User: The target is a mitochondrial import inner membrane translocase subunit from Mesangiospermae, possibly one domain of it: MDTPELQQFLEQEKQKMMVSEMVGKLTNVCWDKCITSTPGSKFSSGETTCLTNCAQRYLDMSVIIAKRFQMQ

The starting design is an 81-residue minibinder: NKKAKLQAEYNVILAEVYVYLAEEGGEEAKALVKYMLSALIEGLEKMIEKFEKKPPSEEVEEAIEALEEAKEKVEEAKESV

Modelled complex:
Amino acid sequence: MDTPELQQFLEQEKQKMMVSEMVGKLTNVCWDKCITSTPGSKFSSGETTCLTNCAQRYLDMSVIIAKRFQMQ
Amino acid sequence: NKKAKLQAEYNVILAEVYVYLAEEGGEEAKALVKYMLSALIEGLEKMIEKFEKKPPSEEVEEAIEALEEAKEKVEEAKESV
């Protein structure tokens, strides 16, 4: 079934998979970059700042990707 | 261990960053951010379910409370977008 509705559904499913993969990568990349020793019961102010900056940088790329794929 | 509390805190940090991006990025970024926040909420819900099945203890109750508070903050963030 190659209908416009099927192609829209498949494109939406691809976008969901891309977002899920991006979230997983962002989480792991920023953790590995910012958490260089065993953390305590809470993040230090340095760890919080590092995680925030890393997530912001990663998400700037994600806006570019979203514009290319027109996530509606 | 204490990983549940750290994960809750990390998800709140991510939600705050996601909302900031939606405010700066326009309609495409808002659509992306809403989906990303839903993924965070689902992850928090799964962790809460896991901890609710554990025997009650002060540590388990604290983890559930932290996860539920994080979930509320992420849900509020999603509604703001």

What is the site like?

Advisor: The target's helices offer nonpolar side chains, including Val19, Val23, Trp31 and Leu59, among polar ones such as Thr27, Gln56 and Arg68. The site also includes its loop from Pro39 to Phe43. All structures and binding changes here are predictions rather than measurements.

User: What does Leu21Asn + Glu28Pro do in the binder?

Advisor: These positions lie in helices 1 and 2 respectively, with unknown contacts because the starting design has no reliable pose. Computed binding goes up sharply, making this the best design so far. Asn21 hydrogen-bonds to target Gln56 and rests against Leu59, while Pro28 makes no lasting contact. The hydrogen bond may anchor the binder, though neither replacement is tested alone.

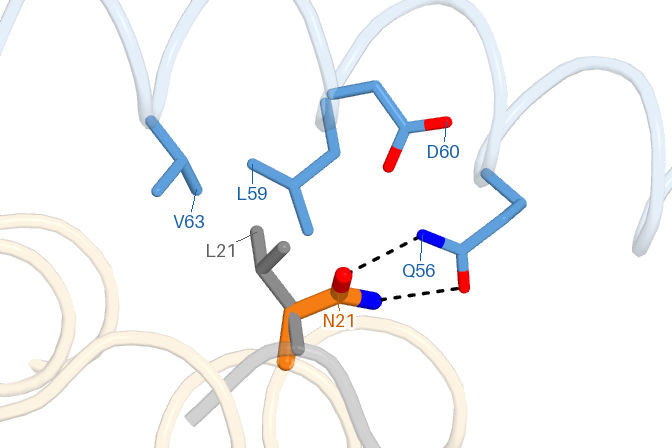
Leu21Asn, with the old side chain gray, the new one orange, and target residues including Gln56 and Leu59 blue. Each close-up shows one of several predicted models, with close polar atoms joined by dashes; the description keeps to bonds found in a majority of the models.

User: Building on that, what about Leu32Ile?

Advisor: Leu32, in helix 2, contacts target Val19, Ser62, Val63 and Ala66. The replacement is expected to hurt badly and is dropped. No dependable pose remains, perhaps because isoleucine's branching near the backbone fits poorly here.

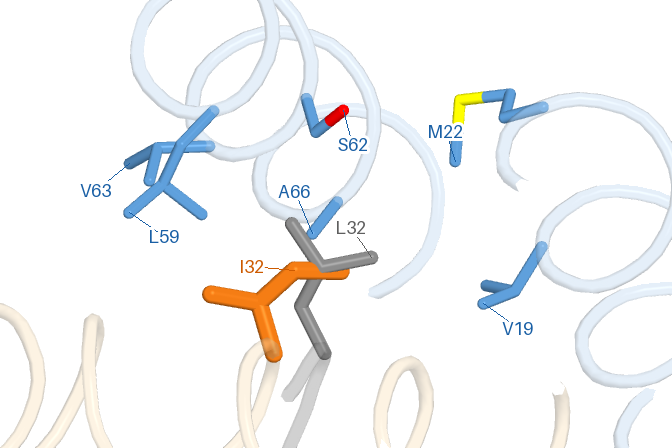
Leu32Ile near target Val19, Ser62, Val63 and Ala66.

User: And Tyr18Phe?

Advisor: Tyr18, in helix 1, only grazes target Val23, Leu26 and Leu59. This mutant is expected to enhance affinity and becomes the best design so far. Phe18 settles against those same residues, probably because this nonpolar patch suits a ring without a hydroxyl.

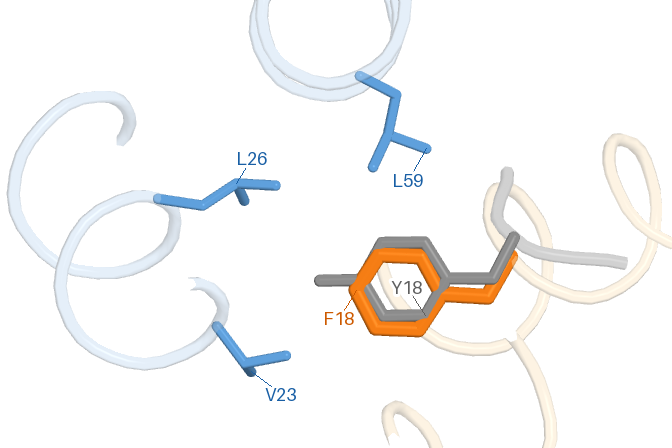
Tyr18Phe beside target Val23, Leu26 and Leu59.

User: How does Ala39His + Leu40Val fare?

Advisor: In helix 2, Ala39 sits against target Ser20 and Val23, and Leu40 brushes Val23. The predicted effect is strongly negative, so neither is kept. His39 adds target Val19, while Val40 has no stable contact. Helix 1 gains some contacts, but its Tyr10 loses hydrogen bonds to the target backbone and its Leu14 leaves target Thr27. The bulkier histidine may shift the binder.

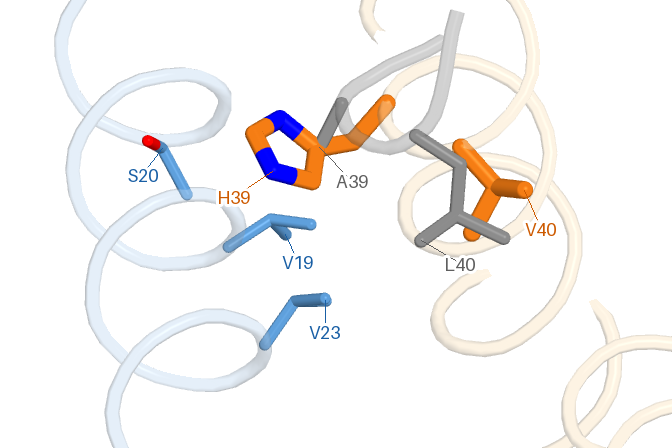
Ala39His + Leu40Val with target Val19, Ser20 and Val23.

User: What about Gln7Phe + Pro28Glu + Leu32Tyr?

Advisor: Gln7, in helix 1, skims target Trp31, Pro28 has no regular partner, and Leu32 now rests on target Val19. The combination is expected to help and is the new best design so far. Phe7 makes no lasting contact, but the restored Glu28 forms a salt bridge with target Arg68. Tyr32 hydrogen-bonds to that arginine and lies against it, Val19 and Ile64. Binder Glu9 and Ile13 also gain contacts. Engaging Arg68 plausibly explains the gain, although no replacement can be credited alone.

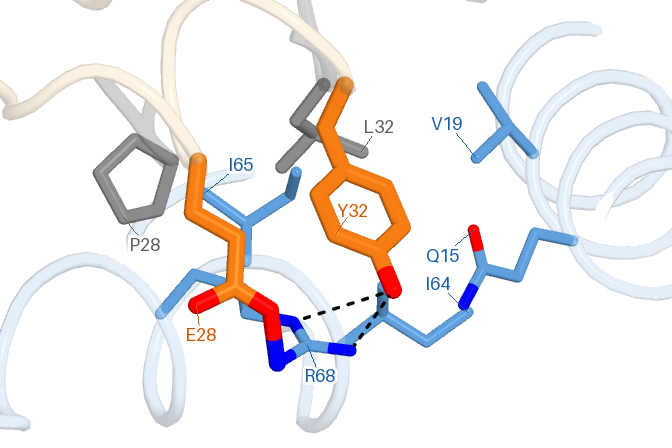
Leu32Tyr + Pro28Glu with target Val19, Ile64 and Arg68.

User: What happens with Tyr10Trp + Tyr35Asn?

Advisor: Tyr10, in helix 1, hydrogen-bonds to the backbone of target Thr27 and Trp31 and nestles among them, Phe43 and Leu51. Tyr35, in helix 2, touches target Lys16 and Val19. The mutant is far inferior by the score, so both tyrosines stay. Trp10 still packs but loses the bond to Trp31, Asn35 loses Lys16, and binder Glu28 loses its salt bridge. Either replacement could be responsible.

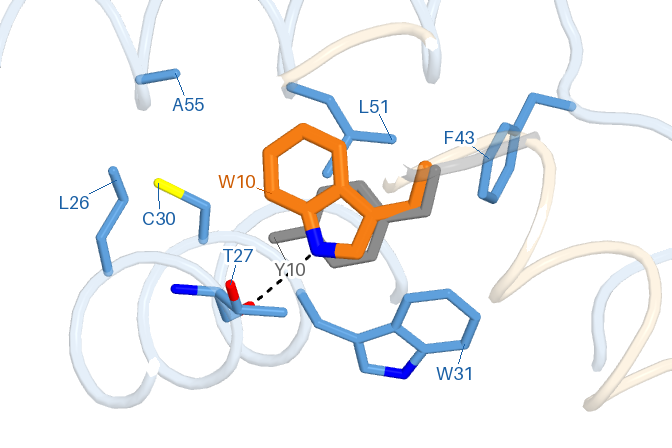
Tyr10Trp among target Thr27, Trp31, Phe43 and Leu51.

User: And Ile13Glu + Leu14Gly + Tyr35Met?

Advisor: In helix 1, Ile13 meets target Phe43, Thr48 and Leu51, and Leu14 meets Thr27. Binder Tyr35 covers target Lys16 and Val19. Computed binding goes down steeply, and the set is discarded. The binder cannot be reliably placed, possibly because glutamate brings charge to a nonpolar patch while glycine removes packing and loosens the helix.

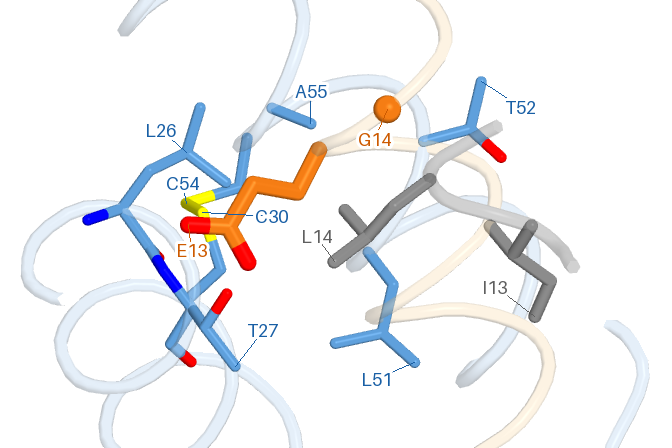
Ile13Glu + Leu14Gly laid onto the earlier pose, near target Thr27 and Leu51.

User: What does Ser38Glu do?

Advisor: Ser38, in helix 2, has no consistent target contact. Predicted binding is essentially unchanged, so serine stays. Glu38 just reaches target Lys16, apparently too loosely for the opposite charges to matter.

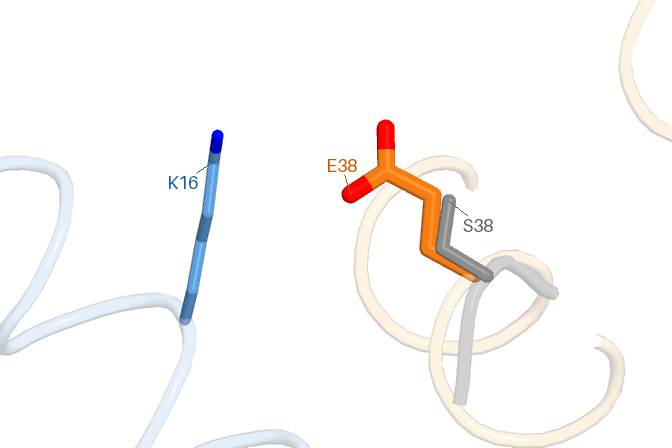
Ser38Glu beside target Lys16.

User: How about Glu9Ile + Leu40His?

Advisor: Glu9, in helix 1, leans on target Phe43 and hydrogen-bonds to its backbone, while binder Leu40 grazes target Val23. The pair is expected to reduce affinity greatly and is rejected. The binder docks differently, with Ile9 on target Phe43, Phe69 and Gln72, and His40 on target Val19. Isoleucine's side chain cannot hydrogen-bond, which may contribute to the shift.

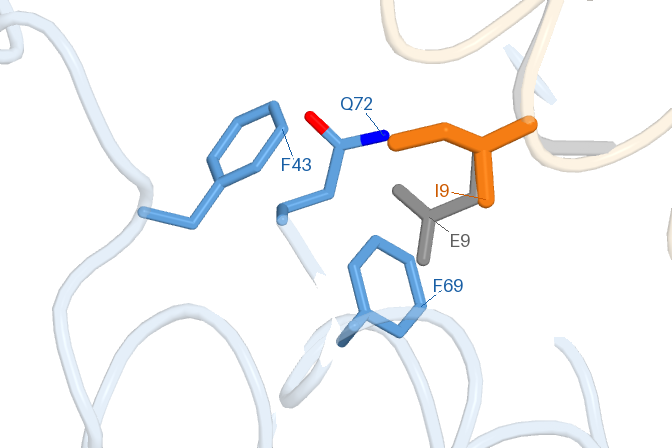
Glu9Ile with target Phe43, Phe69 and Gln72, the old binder laid onto the new pose.

User: And Tyr10Glu + Glu28Gln?

Advisor: Tyr10 bonds to the target backbone at Thr27 and Trp31, and Glu28 pairs with target Arg68. The predicted effect is heavily negative, and neither carries forward. No convincing pose emerges, plausibly because both the ring's packing and the salt bridge are removed.

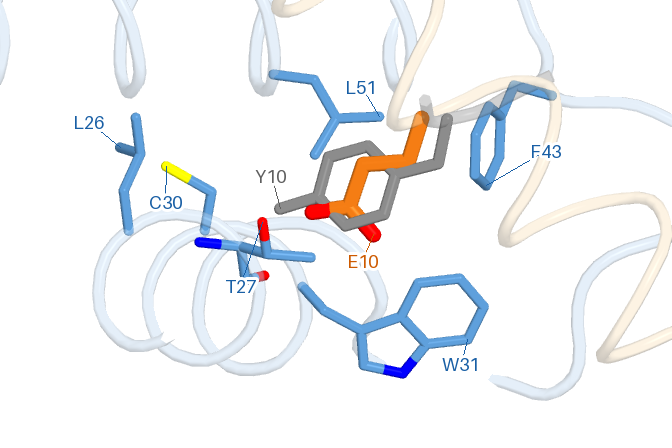
Tyr10Glu near target Thr27, Trp31 and Phe43.

User: What about Lys2Ala + Tyr10Arg + Glu28Arg?

Advisor: Lys2, in a loop, has no steady partner, whereas Tyr10 occupies the pocket by target Trp31 and Glu28 meets target Arg68. This mutant is expected to hurt severely and is set aside. Its placement is uncertain. Arg10 may bury a charge, and Arg28 may repel the target's arginine.

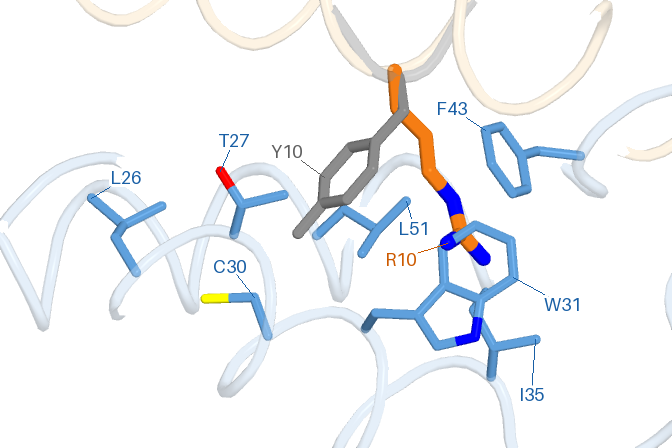
Tyr10Arg laid onto the earlier pose, among target Thr27, Trp31 and Phe43.

User: And Tyr10Val on its own?

Advisor: Tyr10 contacts target Thr27, Trp31, Phe43 and Leu51. Computed binding goes down a long way, so tyrosine remains. There is no trustworthy pose with valine, which is probably too short for the pocket and lacks a hydrogen-bonding group. Here the loss traces to position 10 alone.

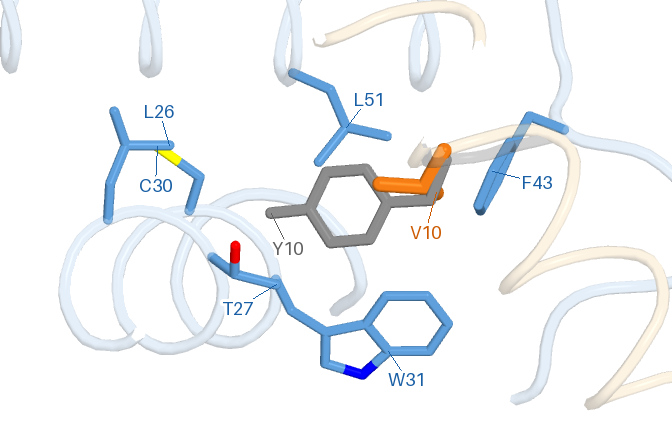
Tyr10Val laid onto the earlier pose, near target Trp31, Phe43 and Leu51.

User: How does Leu6Phe + Tyr10Met + Ala39Ile fare?

Advisor: Leu6, in helix 1, lies along the target loop, Tyr10 bonds to the target backbone, and Ala39 faces target Ser20 and Val23. By the score, the mutant is greatly inferior and is dropped. No clear binding mode appears. Methionine cannot reproduce tyrosine's hydrogen bonds, and the larger residues at 6 and 39 may crowd the interface.

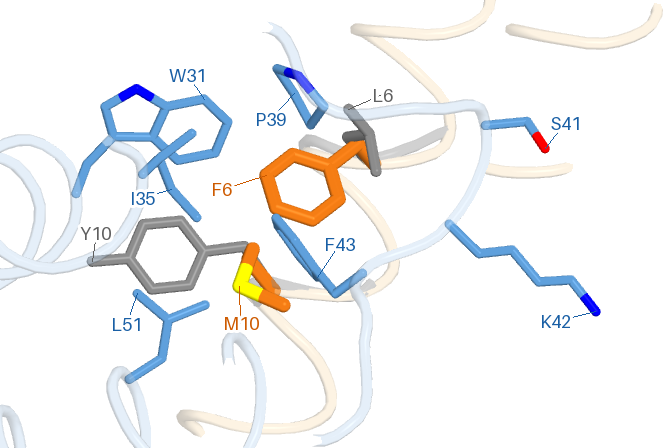
Leu6Phe + Tyr10Met laid onto the earlier pose, near target Trp31, Pro39 and Phe43.

User: What happens with Glu28Trp + Ala39Thr + Leu40Asp?

Advisor: Glu28 pairs with target Arg68, Ala39 contacts target Ser20 and Val23, and Leu40 skims that valine. The set is expected to reduce affinity sharply and is not kept. The pose is unresolved. Losing the salt bridge or putting a charge near the valine could each contribute.

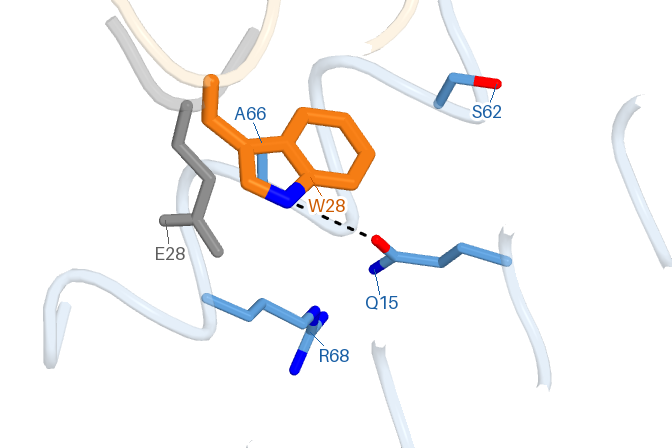
Glu28Trp with target Gln15, Ser62, Ala66 and Arg68.

User: And Asn21Ile + Glu28Pro + Tyr32Glu?

Advisor: Asn21 hydrogen-bonds to target Gln56 and touches Leu59 and Phe69, while binder Glu28 and Tyr32 both hold target Arg68. The predicted effect is negative, so the best design so far stands. Ile21 keeps only target Leu59, Glu32 keeps only target Val19, and Pro28 has no stable contact. Binder Phe18 also loses target Leu26. The missing polar links are a likely cause.

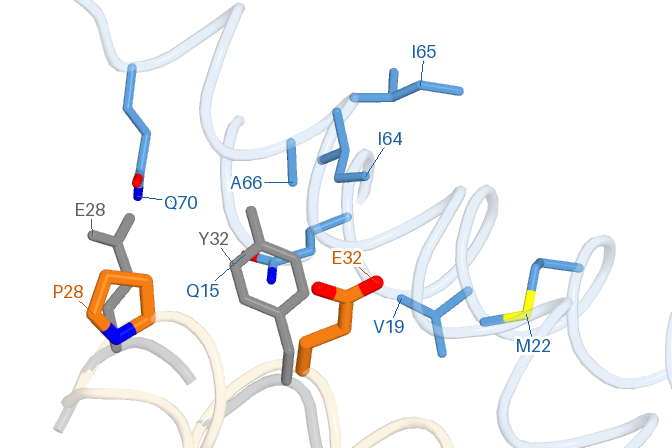
Tyr32Glu + Glu28Pro near target Val19, Ile64 and Ile65.

User: What about Tyr32Glu + Met36Tyr?

Advisor: Tyr32 touches target Val19, Ile64 and Arg68. Met36, also in helix 2, lies among target Val19, Met22, Val23 and Ile65. Computed binding goes down substantially, and both are rejected. Yet Glu32 forms a salt bridge with target Arg68, and Tyr36 adds target Leu59. Position 32 loses target Val19 and binder Phe18 loses target Val23, so crowding is possible, but the contacts do not fully explain the drop.

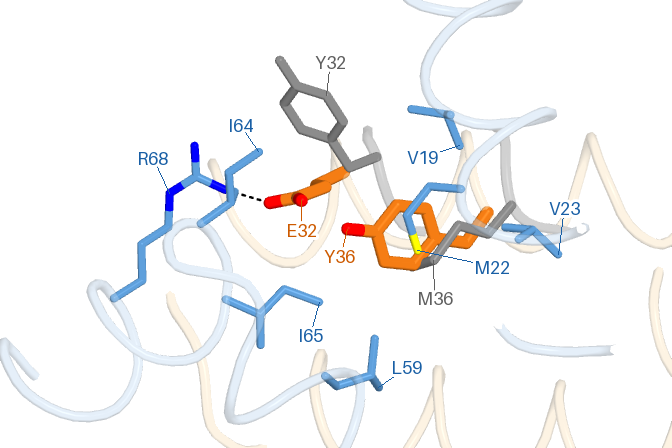
Met36Tyr + Tyr32Glu with target Val19, Val23, Leu59 and Arg68.

User: What does Leu14Thr do?

Advisor: Leu14 rests against target Thr27. The replacement is expected to hurt greatly, so leucine stays. The binder has no reliable placement. Threonine is shorter, more polar and less suited to a helix, which may matter more than leucine's modest contact suggests.

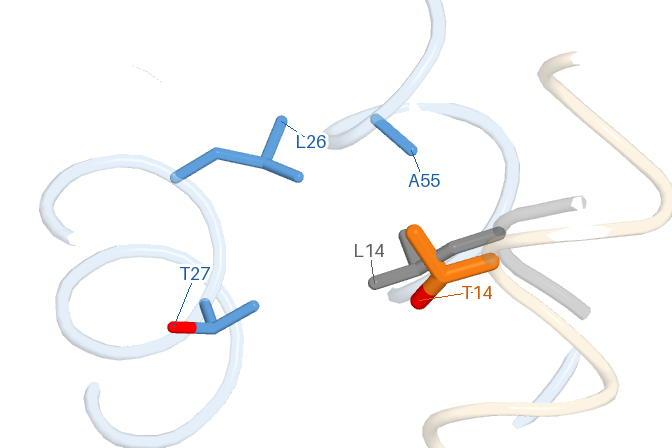
Leu14Thr near target Leu26, Thr27 and Ala55.

User: And Leu6Tyr?

Advisor: Leu6 contacts target Pro39, Ser41, Lys42 and Phe43. This mutant is far inferior by the score and is discarded. Tyr6 adds packing with target Trp31 and Gly40 and hydrogen bonds to the backbone of Gly40 and Ser41. However, binder Leu14 loses target Thr27, and binder Glu28 loses target Arg68. The larger ring may gain local contacts by displacing the rest of the binder.

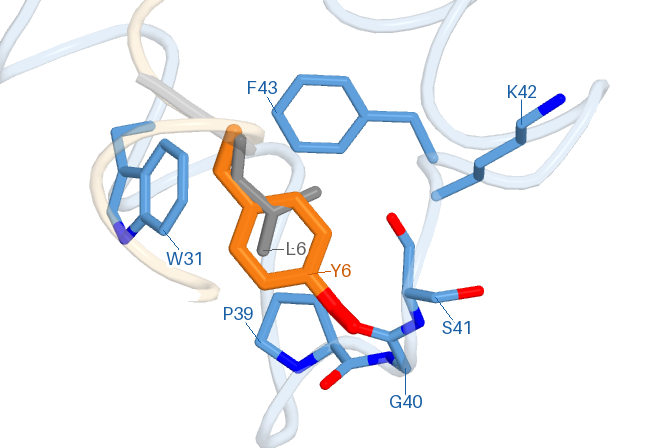
Leu6Tyr beside target Trp31 and the loop from Pro39 to Phe43.

User: Which design is best overall?

Advisor: It carries Gln7Phe + Tyr18Phe + Leu21Asn + Leu32Tyr, with Glu28 as at the start. Its predicted binding is far better than the starting design's, and its interface is confidently modelled.

Its sequence is: NKKAKLFAEYNVILAEVFVYNAEEGGEEAKAYVKYMLSALIEGLEKMIEKFEKKPPSEEVEEAIEALEEAKEKVEEAKESV

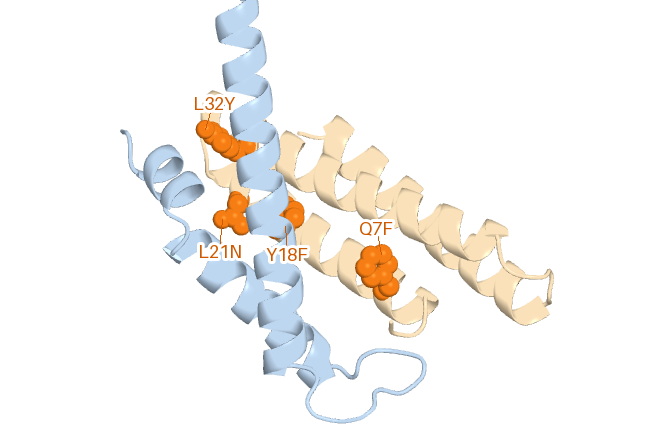
The whole final complex, with the target pale blue, the binder pale orange, and side chains that differ from the start as orange spheres.

User: What does this target want from a binder?

Advisor: On binder helix 1, the predictions favor Tyr10, which combines ring packing with hydrogen bonds to the target backbone, leucines at 6 and 14, and a nonpolar ring at 18. Single replacements support each of these. Evidence from combined replacements also favors nonpolar Ile13 and hydrogen bonding from Glu9 to target Phe43 and from Asn21 to target Gln56.

On binder helix 2, they favor acidic Glu28 and aromatic Tyr32 around target Arg68, with Tyr35, flexible Met36 and small Ala39 covering the surface around target Val19 and Val23. These preferences come mostly from combinations and are less certain individually.

The predictions argue against replacing binder Tyr10, placing isoleucine at 32 or threonine at 14, putting charges against nonpolar patches, and adding bulk at 6, 36 or 39. Extra contacts at one position can come at the cost of those elsewhere.